User: A glutamine within reach of both antibody chains marks this site on the PadR N-terminal domain-containing transcription regulator from Thermocladium.

Target: MESRAFKRFIDKLTKENLWIYIIRTLMEGNKTGYEIVKSIKALGISTSTVNVYMVLYKMEREGLIKSIARNNSKYYENTQMGLTAFNAALTFLGSLANKLGCDFRCGS

Starting antibody Fv, numbered sequentially along each chain: VH: EVQLVQSGGGLVKPGGSLRLSCAASGITSRFSLSSWVRQAPGKGLEWVSVITLKGGTNYADSVKGRFTISRDNSKNTLYLQMNSLRAEDTAVYYCARTVYGPNSPFPKQYWGQGTLVTVSS VL: DIQMTQSPSSLSASVGDRVTITCRASQSVKSYLNWYQQKPGKAPKLLIYAASKLESGVPSRFSGSGSETEFTLTISSLHPDDFATYYCQQNYSASELTFGQGTKVEIK

How should I read the comparisons?

Model: All structures and binding outcomes here are computed, not measured. Each mutant is compared with the template, the best design so far.

User: How does predicted affinity change with heavy-chain P107R?

Model: It falls sharply. Pro107 in CDR-H3 only grazes target Gln80 and Thr84, and the mutant cannot be placed reliably. Proline may be holding the loop's shape.

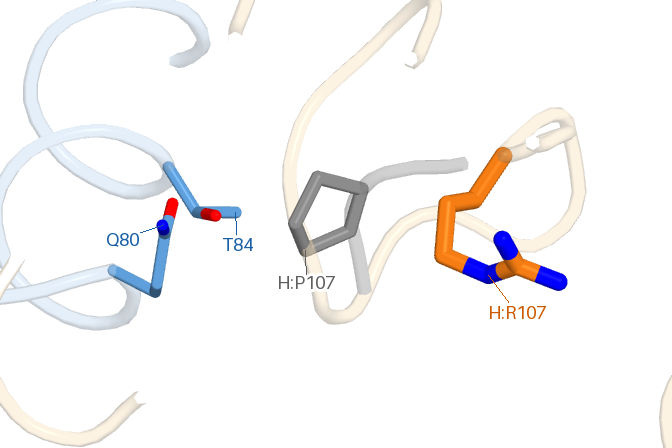
Heavy-chain P107R on the template's pose near target Gln80 and Thr84, with the old side chain gray, the new orange and the target blue. Only one of the repeated predictions is pictured each time, with dashes for its possible hydrogen bonds; only those that persist from model to model count as bonds in the text.

User: Does heavy-chain L33V with light-chain Y32L, A94S and S95F improve predicted affinity?

Model: No, it is far poorer, and the binding geometry becomes uncertain. In the template, heavy-chain Leu33 rests on target Leu83. Light-chain Tyr32 covers target Gln80 and Met81, Ala94 pairs backbones with Asn78, and Ser95 hydrogen-bonds to Asn30 and Glu77. Any of these changes could contribute.

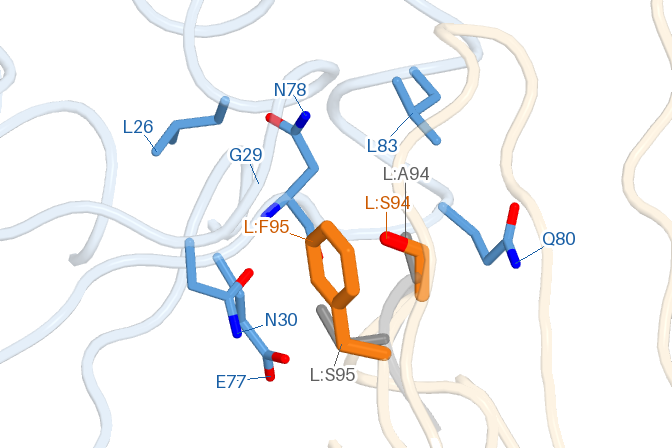
Light-chain A94S and S95F on the template's pose near target Asn30, Glu77 and Asn78.

User: Claim: heavy-chain T52N and P105R with light-chain N91R and S93L make a better binder. Agree?

Model: Disagree; predicted binding is far worse, with no dependable arrangement. Heavy-chain Thr52 normally hydrogen-bonds to target Met27's backbone, and light-chain Ser93 to target Glu77, which leucine's side chain cannot do. The arginines might also crowd target Thr84 and Gln80.

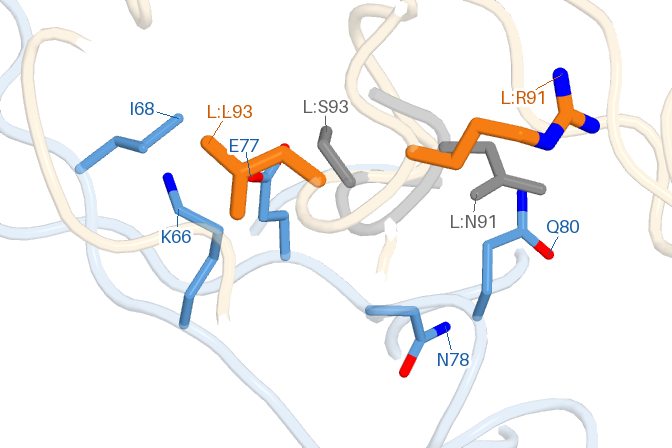
Light-chain S93L and N91R on the template's pose near target Glu77 and Gln80.

User: Does heavy-chain P105T damage the interface?

Model: No, predicted binding holds. Either residue merely brushes target Thr84. Heavy-chain Leu53 and Pro102 slip off target Met27 and Thr91, apparently at little cost. The template stays.

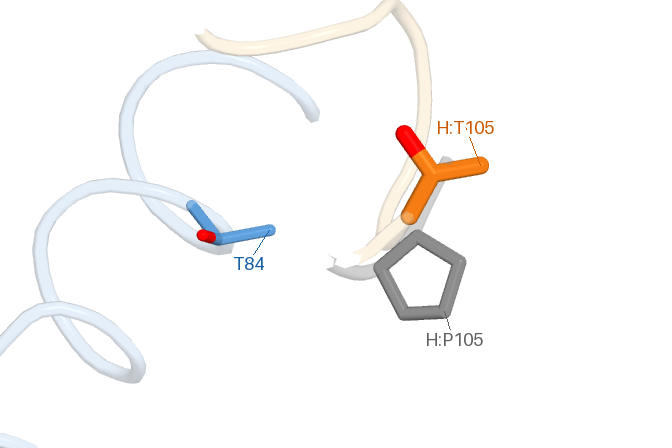
Heavy-chain P105T beside target Thr84.

User: What is heavy-chain Y100R's predicted effect?

Model: Negative, strongly. Tyr100 in CDR-H3 lies against target Gln80, Leu83 and Asn87, hydrogen-bonding to Gln80 and, through its backbone, Asn87. The mutant finds no clear placement; a flexible, charged side chain probably replaces the ring poorly.

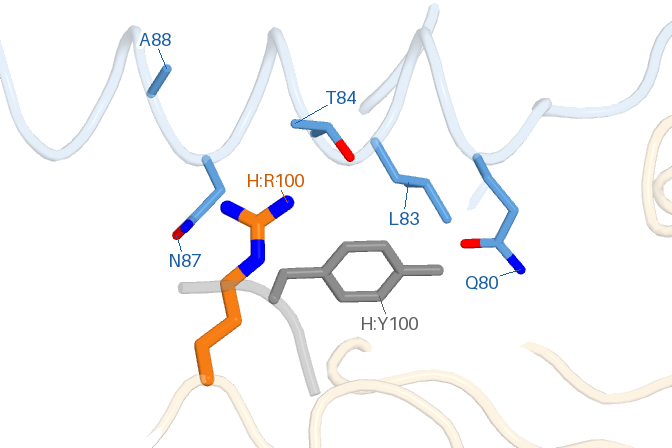
Heavy-chain Y100R on the template's pose near target Gln80, Leu83 and Asn87.

User: What happens to predicted affinity with light-chain Y32L alone?

Model: It drops steeply, leaving the complex ill-defined. Leucine presumably cannot cover target Gln80 and Met81 as this CDR-L1 ring does. This mutation alone could account for the earlier combination containing it.

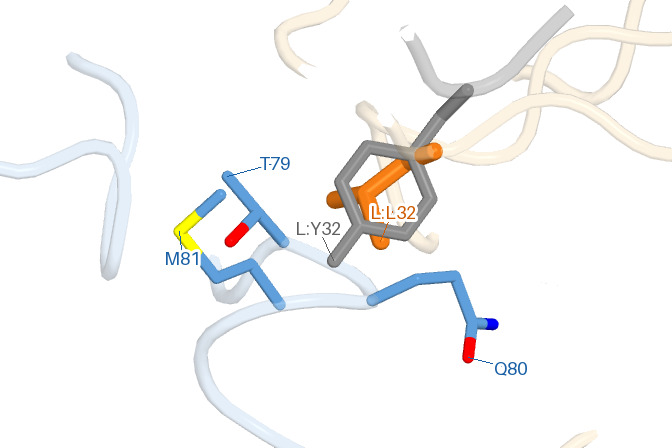
Light-chain Y32L beside target Gln80 and Met81.

User: Does heavy-chain L53V give better predicted affinity?

Model: No, about equal. The shorter valine loses leucine's touch on target Met27, suggesting that this CDR-H2 contact matters little. The template is unchanged.

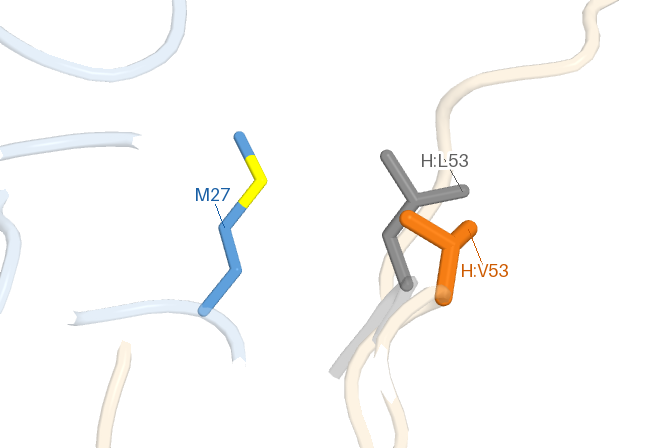
Heavy-chain L53V near target Met27.

User: Claim: heavy-chain Y100D and G101R with light-chain S93N and S95Q bind better. Agree?

Model: Disagree; the prediction is far worse, with no trustworthy geometry. The mutant removes the ring from target Leu83, adds bulk near Asn87 and lengthens both serines that bond to target Glu77. Their effects cannot be separated.

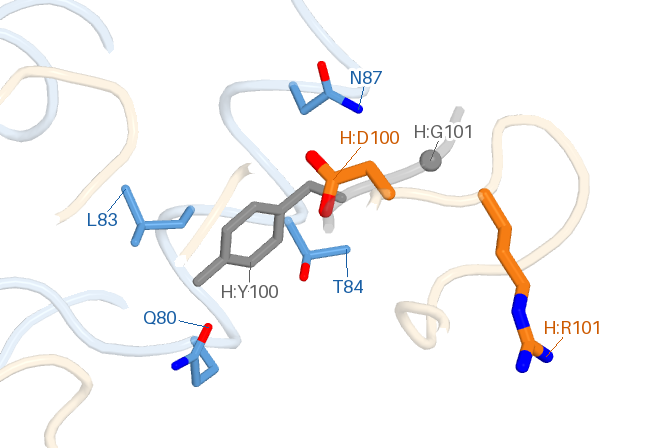
Heavy-chain Y100D and G101R on the template's pose near target Leu83 and Asn87.

User: Does heavy-chain Y100G harm the interface?

Model: Yes, predicted binding suffers badly, and the placement is unclear. Glycine leaves nothing to cover target Gln80, Leu83 and Asn87. Since it adds no charge, losing the ring may be the problem it shares with arginine.

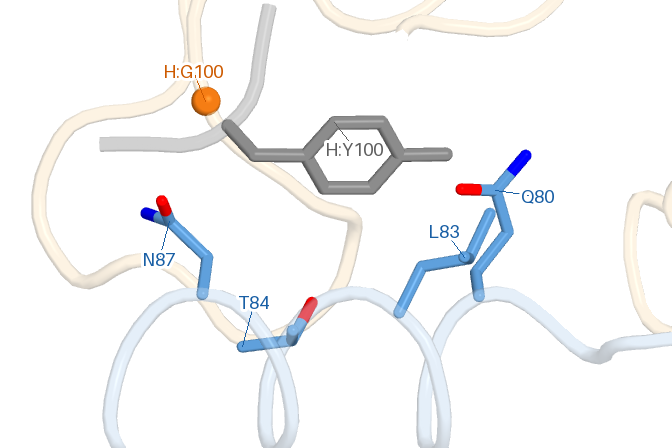
Heavy-chain Y100G on the template's pose near target Gln80, Leu83 and Asn87.

User: How do heavy-chain T52M and Y100H with light-chain Y32V and Y92D affect predicted binding?

Model: Negatively, by a wide margin, with no settled complex. The hydroxyl that bonds to target Met27's backbone disappears, along with the tyrosines surrounding target Gln80. No single mutation can be blamed.

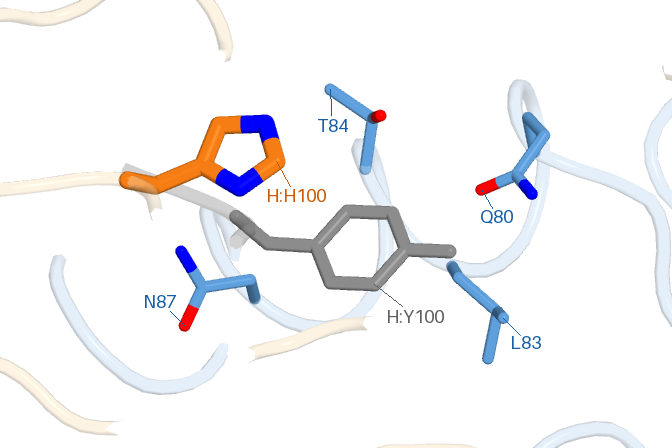
Heavy-chain Y100H on the template's pose near target Gln80, Leu83 and Asn87.

User: Describe the change in predicted affinity from heavy-chain G101P.

Model: It falls, and the binding mode becomes doubtful. Gly101 hardly reaches target Asn87, so the cause may be proline restricting the backbone beside heavy-chain Tyr100.

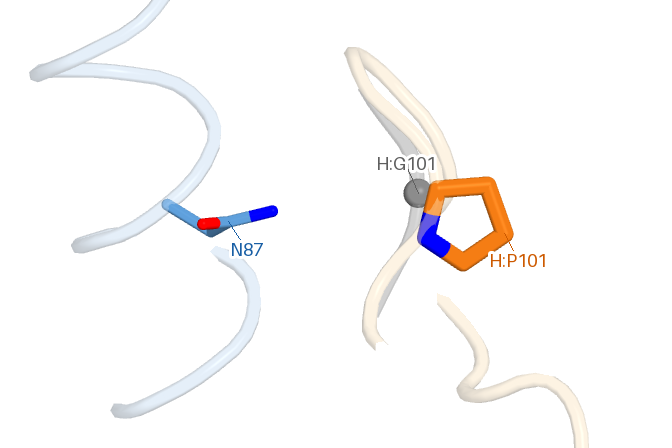
Heavy-chain G101P near target Asn87.

User: Does light-chain Y92H improve predicted affinity?

Model: No, it is much poorer, with no firm placement. Tyr92 in CDR-L3 lies across target Gly63, Lys66 and Thr79, hydrogen-bonds to Gly63's backbone and pairs backbones with Gln80. Histidine is probably too short to span that surface.

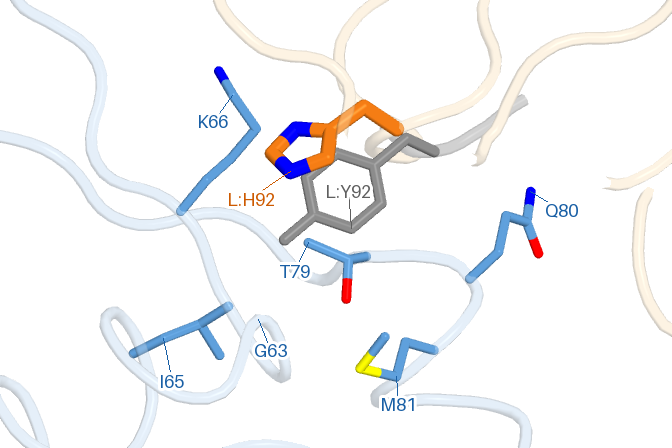
Light-chain Y92H on the template's pose near target Gly63, Lys66, Thr79 and Gln80.

User: Claim: light-chain K30Y is a better binder. Agree?

Model: Agree, it is predicted to bind better and becomes the template. This CDR-L1 lysine only skims target Arg61, Gly63 and Met81, whereas tyrosine settles onto Gly63 and Met81, plausibly burying more surface. Heavy-chain Arg30 also gains hydrogen bonds to target Asn87 and contact with Leu90. Meanwhile, heavy-chain Leu53, Tyr100 and Pro102 lose their packing against target Met27, Gln80 and Thr91, respectively.

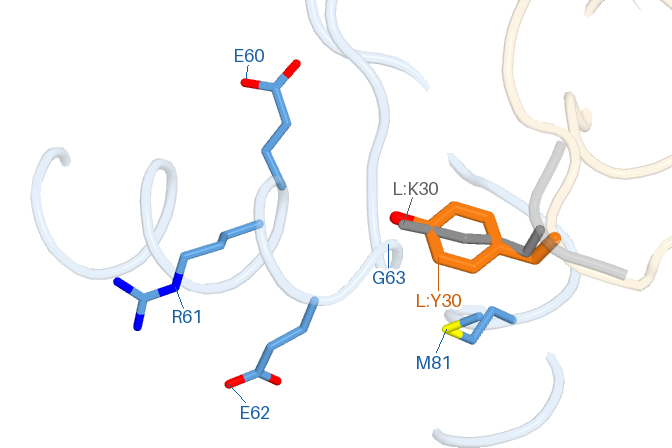
Light-chain K30Y beside target Arg61, Gly63 and Met81.

User: Do heavy-chain L53D, K54R and Y100F with light-chain N91S damage the interface?

Model: No, predicted binding benefits, and all four mutations enter the template. Heavy-chain Arg54 keeps lysine's contacts with target Arg24, Met27 and Glu28 and adds a salt bridge to Glu28, despite Arg24's like charge. Asp53 makes no lasting contact. Phe100 still covers target Leu83 and Asn87, so the hydroxyl seems dispensable here. Light-chain Ser91 keeps a side-chain hydrogen bond to target Gln80, though the backbone one goes. The salt bridge may explain the gain, but it is not tested alone.

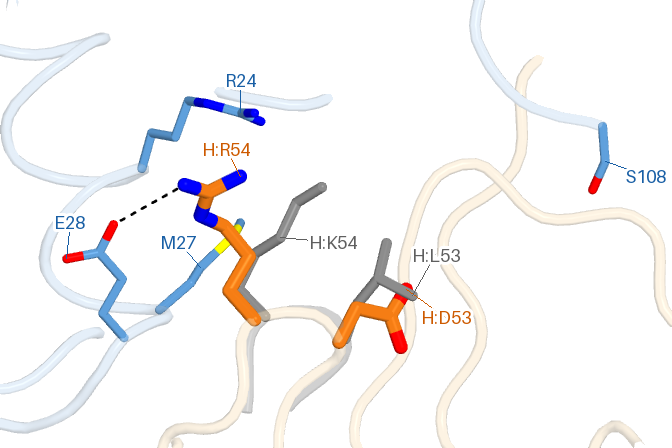
Heavy-chain K54R and L53D near target Arg24, Met27 and Glu28.

User: What is heavy-chain T28S's predicted effect?

Model: Negative. Neither residue at this CDR-H1 position stays in contact with the target, so the effect is probably indirect. Nearby heavy-chain Arg30 loses its hold on target Asn87 and Leu90. New packing by heavy-chain Phe31, Phe100 and Pro102 apparently does not compensate.

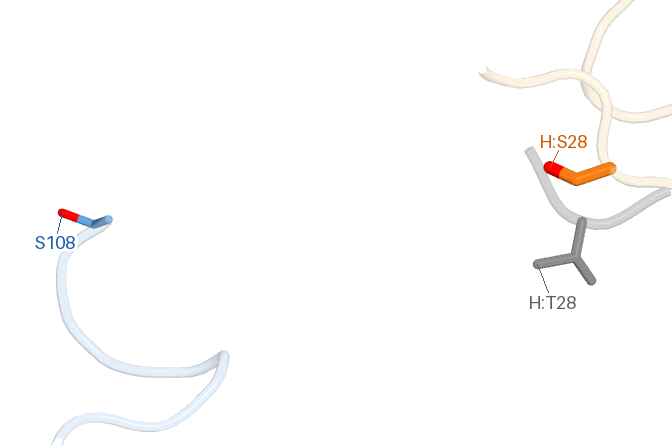
Heavy-chain T28S with target Ser108.

User: How does predicted affinity respond to heavy-chain T52I, R54W and F100Y with light-chain S93Y?

Model: It falls sharply. Heavy-chain Ile52 touches target Met27 and Leu83 but loses the hydrogen bond to Met27's backbone. Trp54 gives up the salt bridge to target Glu28, while Tyr100 packs as phenylalanine does. Light-chain Tyr93 trades a hydrogen bond to target Glu77 for contact with Lys66, and its neighbors Ala94 and Ser95 lose packing. Together, these changes suggest that extra bulk cannot replace the polar contacts.

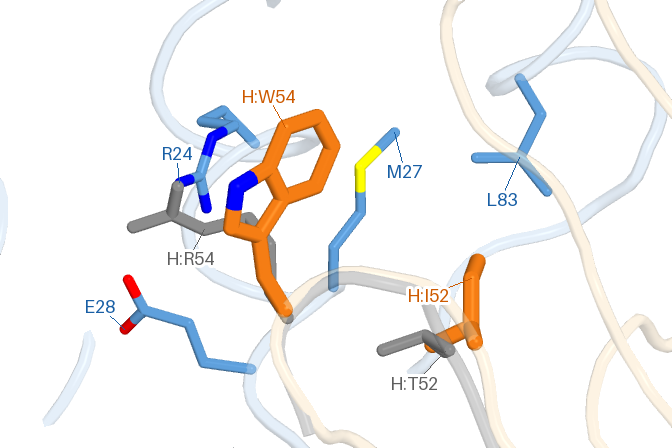
Heavy-chain R54W and T52I near target Arg24, Met27, Glu28 and Leu83.

User: Which design is best overall?

Model: The one carrying light-chain K30Y and N91S with heavy-chain L53D, K54R and Y100F. Its predicted binding is far better than the starting design's, and its interface is modelled with confidence.

Final design: VH: EVQLVQSGGGLVKPGGSLRLSCAASGITSRFSLSSWVRQAPGKGLEWVSVITDRGGTNYADSVKGRFTISRDNSKNTLYLQMNSLRAEDTAVYYCARTVFGPNSPFPKQYWGQGTLVTVSS VL: DIQMTQSPSSLSASVGDRVTITCRASQSVYSYLNWYQQKPGKAPKLLIYAASKLESGVPSRFSGSGSETEFTLTISSLHPDDFATYYCQQSYSASELTFGQGTKVEIK

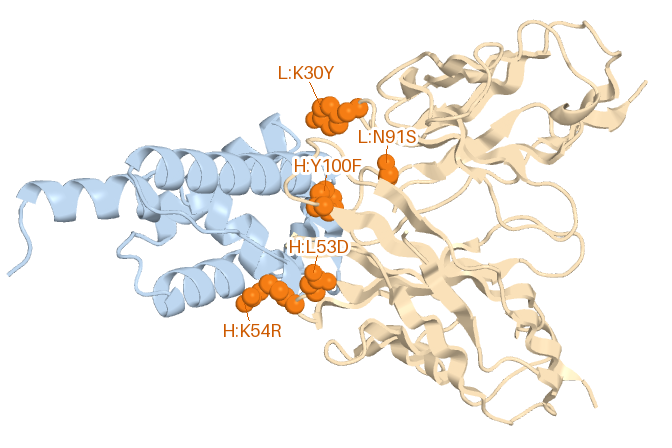
The final complex, target pale blue and binder pale orange, with side chains that differ from the start as orange spheres.

User: What does this target want from a binder?

Model: The predictions favor large aromatic rings around target Gln80: light-chain Tyr30 and Tyr32 against Met81, light-chain Tyr92 reaching Gly63, and phenylalanine or tyrosine at heavy-chain 100 over Leu83 and Asn87.

Polar contacts flank these rings. Light-chain Ser93 and Ser95 bond to target Glu77, heavy-chain Thr52 to Met27's backbone, Arg54 to Glu28, and Arg30 to Asn87. The evidence for these is less direct, coming from combined mutations or indirect shifts.

The predictions disfavor replacing those rings with smaller or charged side chains, putting bulky nonpolar residues at the polar positions, and making heavy-chain T28S, G101P or P107R. Heavy-chain positions 53 and 105 appear more tolerant, although only a few substitutions support that.